The target is a PH domain-containing protein from Streptomyces.

Target sequence: MTLTQHDSLSGTLHSLLTDRTVRERNKELARSLVADGYPELTCESLLADGDRVTVRATVANGESRWSLIAEIRFDGAGKVAEYHDFLVPAVVQRA

Starting minibinder sequence: SAIERLYRKLAANLAPGVSARLRREGDYYLLAIYRDGRPTSVIVASADDEYLFSLRGPGEEQIEAARRRLQ

All structures and binding effects here are computed predictions, and none has been tested in the lab.

Trial 1 makes the swaps Y51L/S54T. In the starting binder, Tyr51 rests against the target's Tyr38 and Leu87, while Ser54 hydrogen-bonds to the backbone and side chain of target Asp85. Swapping in Y51L/S54T is predicted to give a weaker binder. The variant has no reliable placement on the target, but leucine may cover less surface than the ring, or threonine's methyl may crowd Asp85. The starting design remains the baseline, which changes only when a trial beats it.

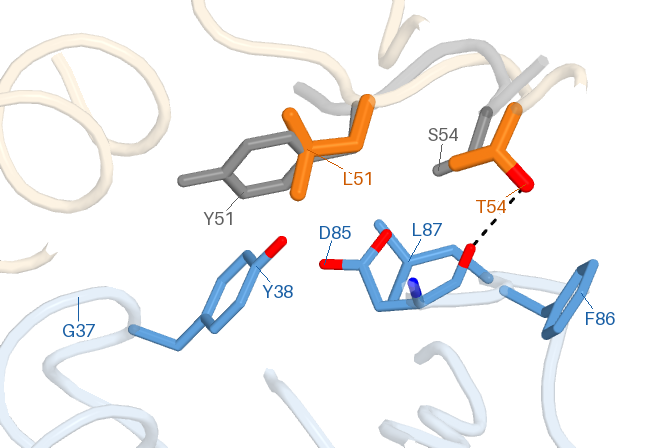
Y51L/S54T, with old side chains in gray, new ones in orange, and target residues including Tyr38, Asp85 and Leu87 in blue. The close-ups each come from a single predicted structure, whose polar contacts are dashed; a bond that most other predictions lack is treated as absent in the text.

Trial 2 tries A12G/E50M. The binder's Ala12, in the first helix, grazes target Lys79, and its loop residue Glu50 lies against target Trp66. With these swaps, predicted binding holds roughly steady. Gly12 still grazes Lys79, and Met50 only brushes Trp66. The first helix gains some contact and loses some, so the changes may cancel. Neither swap is kept.

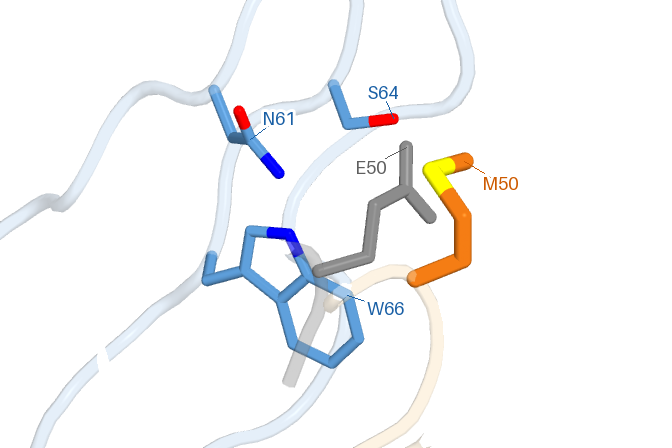
E50M beside target Asn61, Ser64 and Trp66.

Trial 3 changes two binder loops with L14E/D49Q. Leu14 sits against target Val80, and Asp49 just reaches target Asn61. For this variant, computed affinity falls relative to the baseline. The model is too uncertain to show new contacts, though a charged glutamate is plausibly a poor partner for a greasy valine.

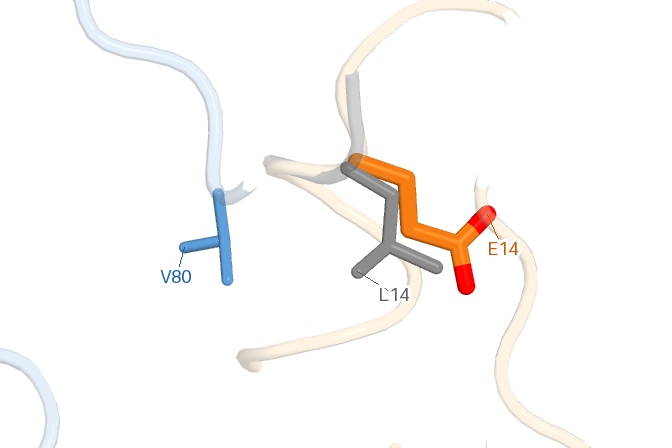
L14E next to target Val80.

Trial 4, L14W/S54H, replaces the binder's leucine on target Val80 and its serine bonded to target Asp85. The pair greatly weakens predicted binding, and no dependable complex emerges. Both new side chains are bulkier, so crowding at either site is a reasonable guess.

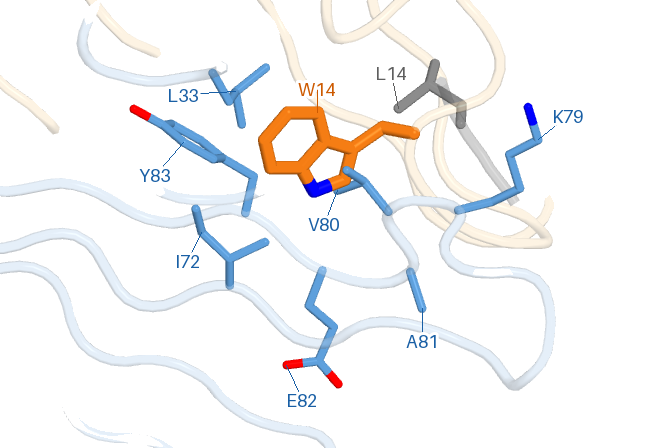
L14W laid onto the baseline's pose, near target Leu33, Val80 and Tyr83.

Trial 5 alters the binder's sheet with I33T/I43L. Both isoleucines touch target Tyr83, and Ile43 also meets target Asp85. Swapping them out is expected to leave a weaker binder. How it would dock is unclear. Threonine offers the ring less nonpolar surface, and leucine favors strands less than isoleucine does, so either could contribute.

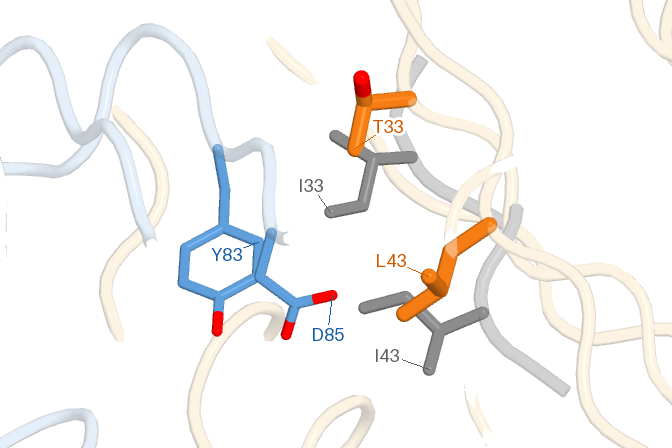
I33T/I43L with target Tyr83 and Asp85.

Trial 6 is L6Q/A15L. The binder's helical Leu6 nestles against target Leu33, Gly37 and Tyr83. Its Ala15 fits against target Asp75, Lys79 and Ala81 and pairs backbones with Val80. With L6Q/A15L, modeled binding weakens sharply. No convincing arrangement is found, perhaps because glutamine brings polarity into a nonpolar patch, or because leucine overfills alanine's space.

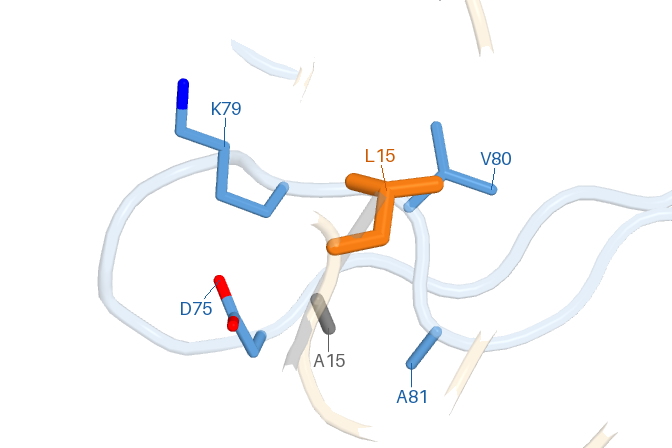
A15L overlaid on the baseline's pose, with target Asp75, Lys79, Val80 and Ala81.

Trial 7 tests A32V/E50N. The binder's Ala32, in the second strand, has no lasting target contact, while Glu50 leans on target Trp66. For this variant, predicted affinity rises. Asn50 hydrogen-bonds to target Asn61, although binder Arg35 loses its salt bridge to target Glu82. The short, neutral amide may suit this spot, and Val32, still outside the interface, may steady its strand. Both swaps enter the baseline.

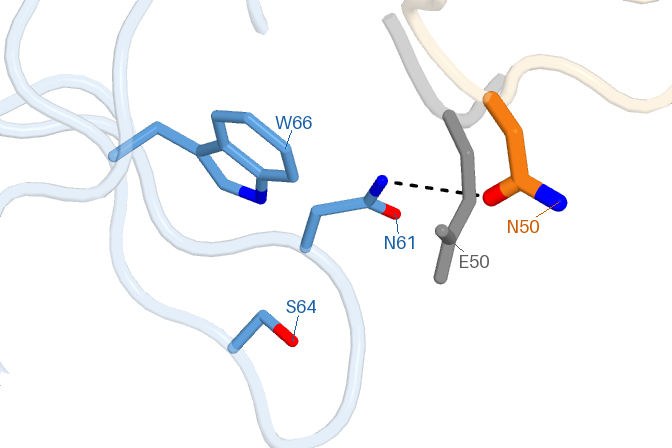
E50N among target Asn61, Ser64 and Trp66.

Trial 8 makes S1M/G17D, at two binder loop positions with no regular hold on the target. S1M/G17D greatly strengthens predicted binding. Met1 now lies on target Tyr38, and neighboring Ala2 forms a backbone hydrogen bond with target Gly37. Binder Asn50 bonds to the backbone of target Gly62, and binder Ile33 settles against target Tyr83. Methionine probably helps pin down the start of the chain, though Asp17 could help without touching the target. This becomes the baseline.

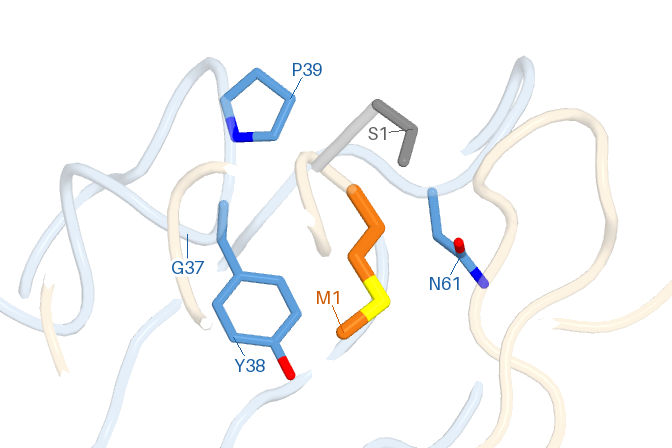
S1M near target Gly37, Tyr38 and Pro39, with the old binder laid onto the new pose.

Trial 9 is R5N/I43H. The binder's Arg5 hydrogen-bonds to the backbone of target Asp36, and its Ile43 contacts target Tyr83 and Asp85. Swapping in this pair yields a much weaker binder in the prediction. Asn5 only skims the target, while His43 stays on Tyr83 and hydrogen-bonds to Asp85. The binder also loses Ala2's backbone bond and some packing by Leu6 and Ile33. The new polar contact apparently cannot repay those losses.

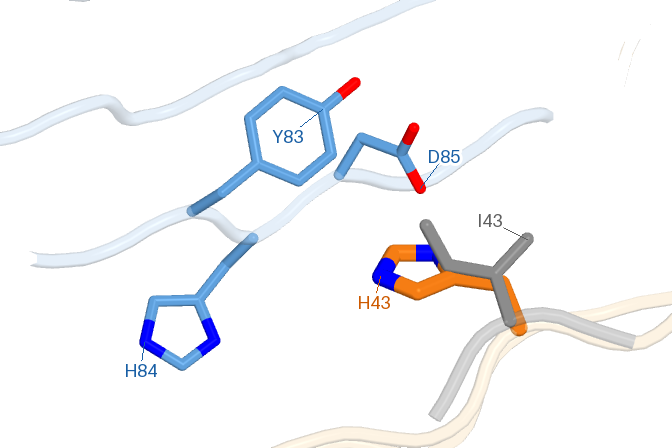
I43H beside target Tyr83, His84 and Asp85.

Trial 10 tries S46D/Q62A, in the binder's third strand and second helix. Neither old residue consistently touches the target. With these swaps, computed binding improves. The new residues also stay clear, yet binder Arg5 gains a salt bridge to target Asp36, and binder Ser54 picks up a hydrogen bond to target Asp85. The effect seems indirect, and the contacts do not reveal its cause. Both swaps join the baseline.

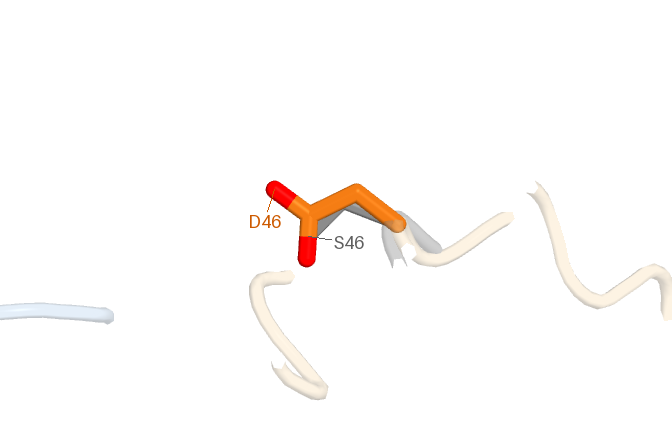
S46D, with no target residue close enough to draw.

Trial 11, M1S/N50E, restores two starting residues. Binder Met1 currently touches target Tyr38, and Asn50 bonds to the backbone of target Gly62. For this variant, expected affinity falls far below the baseline. Ser1 makes no stable contact, and Glu50 merely brushes target Asn61 and Trp66. The binder's Ala2 backbone bond and Arg5 salt bridge disappear too. This suggests that Met1, Asn50 or both contributed to the earlier gains.

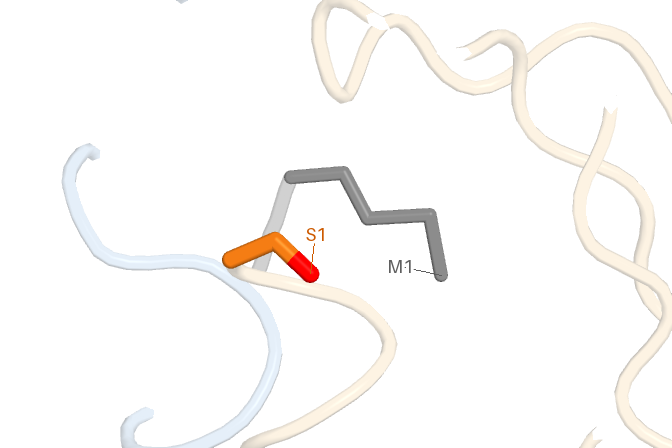
M1S, with the old binder laid onto the new pose and no target residue in drawing range.

Trial 12 makes L6I/L14F. Binder Leu6 sits on target Gly37 and Tyr83, and Leu14 on target Val80. The swaps greatly weaken modeled binding. Both new residues keep those partners, and Ile6 adds target Tyr38, but the binder loses polar links from Arg5, Lys9 and Asn50 to target Asp36, Ser32 and Gly62, respectively. Differently shaped nonpolar side chains may shift the binder enough to disturb bonds elsewhere.

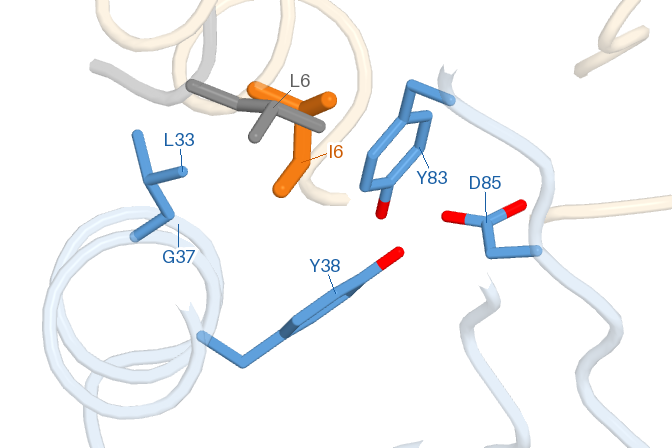
L6I among target Leu33, Gly37, Tyr38 and Tyr83.

Trial 13 tests A2D/L14V. The binder's Ala2 pairs backbones with target Gly37, while its Leu14 covers target Val80. Swapping in A2D/L14V is predicted to leave an about equally good binder. Asp2 keeps the backbone bond and adds contact with target Pro39, whereas Val14 only grazes target Lys79 and Val80. A small gain may offset a small loss, and the baseline stays.

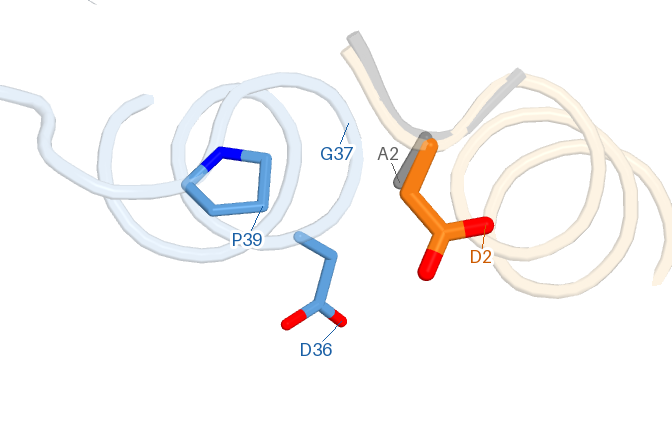
A2D next to target Asp36, Gly37 and Pro39.

Trial 14 places A47P/N50D in one binder loop. Ala47 has no regular target partner, and Asn50 bonds to the backbone of target Gly62. With this pair, predicted binding weakens substantially. Asp50 bonds to target Asn61 instead, Pro47 stays off the target, and the binder loses contacts at Met1, Ala2 and Arg5. Aspartate lacks asparagine's side-chain hydrogen-bond donor, and proline restricts the loop, so either might reseat the binder.

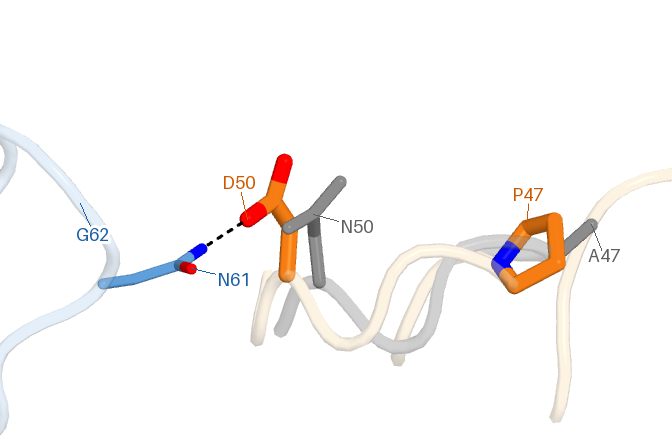
A47P/N50D with target Asn61 and Gly62.

Trial 15 is L6Q/R56L. Binder Leu6 contacts target Gly37 and Tyr83, while Arg56, in the fourth strand, forms a salt bridge with target Glu71 and lies against His84. For this variant, computed affinity drops steeply. Gln6 hydrogen-bonds to target Tyr83 and Asp85, but binder Ile33 and Ile43 lose their respective packing on those residues. Leu56 touches target His84 and Phe86 but cannot pair with Glu71. The lost charge pairing and packing probably outweigh the new bonds.

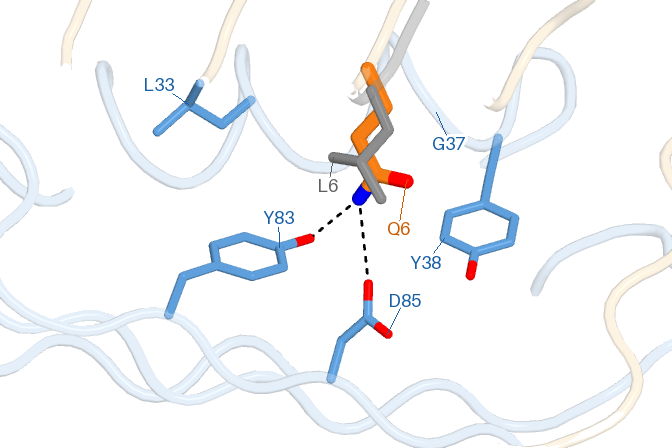
L6Q near target Gly37, Tyr83 and Asp85.

Trial 16 makes L14I/A15V. The binder's Leu14 rests on target Val80, and Ala15 bonds to that residue's backbone while touching target Ala81. These swaps severely weaken predicted binding, leaving no trustworthy bound structure. Both new side chains branch right beside the backbone, which may hinder the loop's close approach.

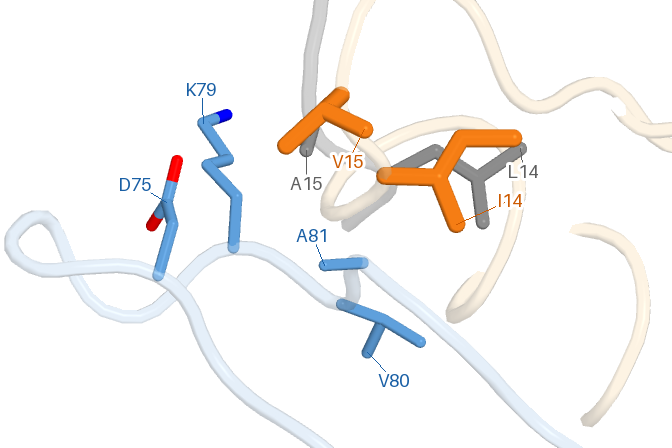
L14I/A15V beside target Asp75, Lys79, Val80 and Ala81.

Trial 17, M1S/N50D, replaces the binder's methionine on target Tyr38 and its asparagine bonded to target Gly62. Swapping in this pair is expected to leave a far weaker binder. Ser1 lets go of the target, Asp50 turns to target Asn61, and the binder again loses its Ala2 backbone bond and Arg5 salt bridge. The resemblance to trial 11 suggests a shared cause, without separating the two positions.

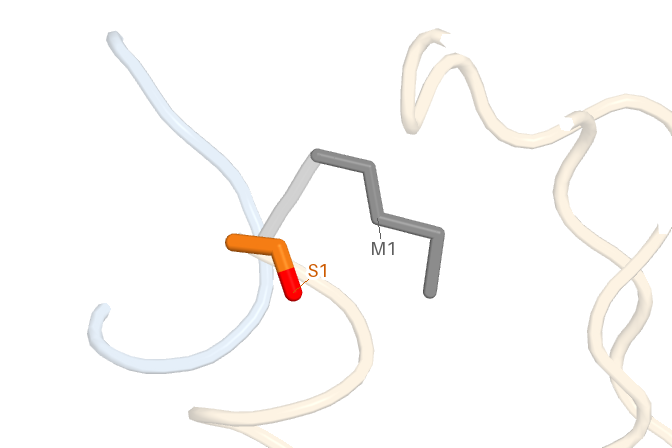
M1S, with the old binder overlaid on the new pose and no target residue near enough to show.

Trial 18 tries I43W/Y51F. Binder Ile43 meets target Tyr83 and Asp85. In the baseline, binder Tyr51 lies against target Trp66, Phe86 and Leu87, hydrogen-bonding to Asn61 through its own backbone and to Leu87's backbone through its hydroxyl. With I43W/Y51F, modeled binding weakens greatly. The new contacts cannot be read reliably, but tryptophan may be too large, and phenylalanine lacks that hydroxyl.

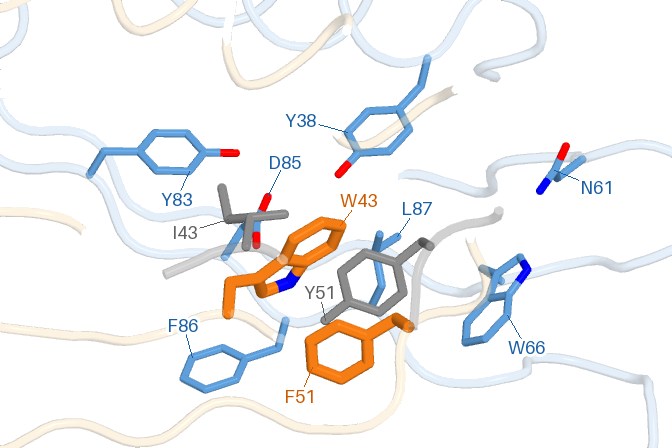
I43W/Y51F with target Trp66, Tyr83, Asp85, Phe86 and Leu87.

Trial 19 is L10F/N13P. The binder's helical Leu10 tucks among target Leu33, Val80 and Tyr83, and its Asn13 pairs backbones with Val80. The swaps sharply weaken predicted binding, and the variant finds no credible position on the target. Phenylalanine may overfill the patch, while proline, rigid and lacking a backbone NH, may disrupt the pairing.

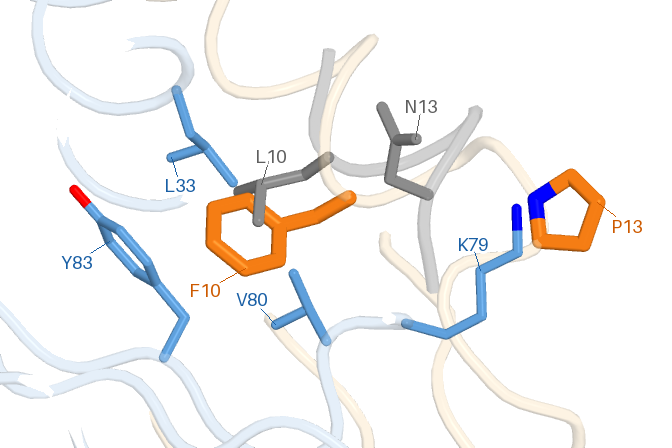
L10F/N13P laid onto the baseline's pose, with target Leu33, Lys79, Val80 and Tyr83.

The best design overall comes from trial 10. It carries S1M/G17D/A32V/S46D/E50N/Q62A and is predicted to bind far better than the starting design, with a confidently modeled interface.

Final sequence: MAIERLYRKLAANLAPDVSARLRREGDYYLLVIYRDGRPTSVIVADADDNYLFSLRGPGEEAIEAARRRLQ

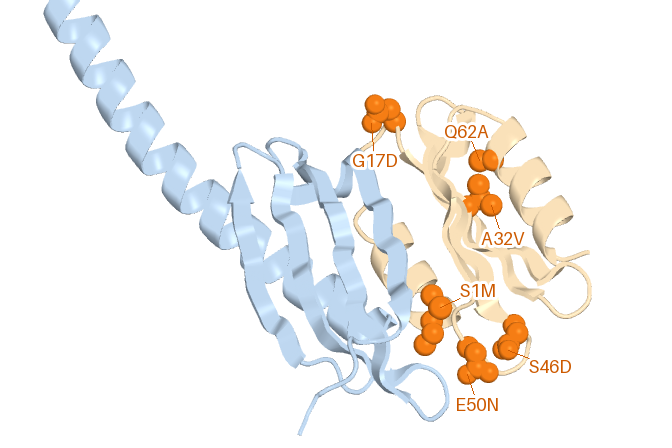
The final complex, with the target in pale blue, the binder in pale orange, and side chains that differ from the start as orange spheres.

For this target, the predictions favor closely fitted nonpolar side chains over its Leu33, Val80 and Tyr83. The binder supplies leucines at 6, 10 and 14 and isoleucines at 33 and 43, with Met1 extending the contact to target Tyr38. Backbone bonds run from binder position 2 to target Gly37 and from positions 13 and 15 to target Val80, where a small Ala15 appears to suit the tight approach.

Around that core, the models favor well-matched polar groups: binder Arg5 and Lys9 for target Asp36, Arg56 for target Glu71, a small Ser54 for target Asp85, and a neutral Asn50 for target Gly62. Binder Tyr51 offers both a ring and a hydroxyl near target Trp66 and Leu87.

Every trial changes two residues, so advice on single positions is an inference. Still, the predictions argue against extra bulk at binder positions 10, 14, 15, 43 and 54, polar replacements in the nonpolar core, acids at 50 and prolines in the contacting loops. Even exchanging leucine and isoleucine deserves caution, as does any new hydrogen bond that comes at the cost of existing packing.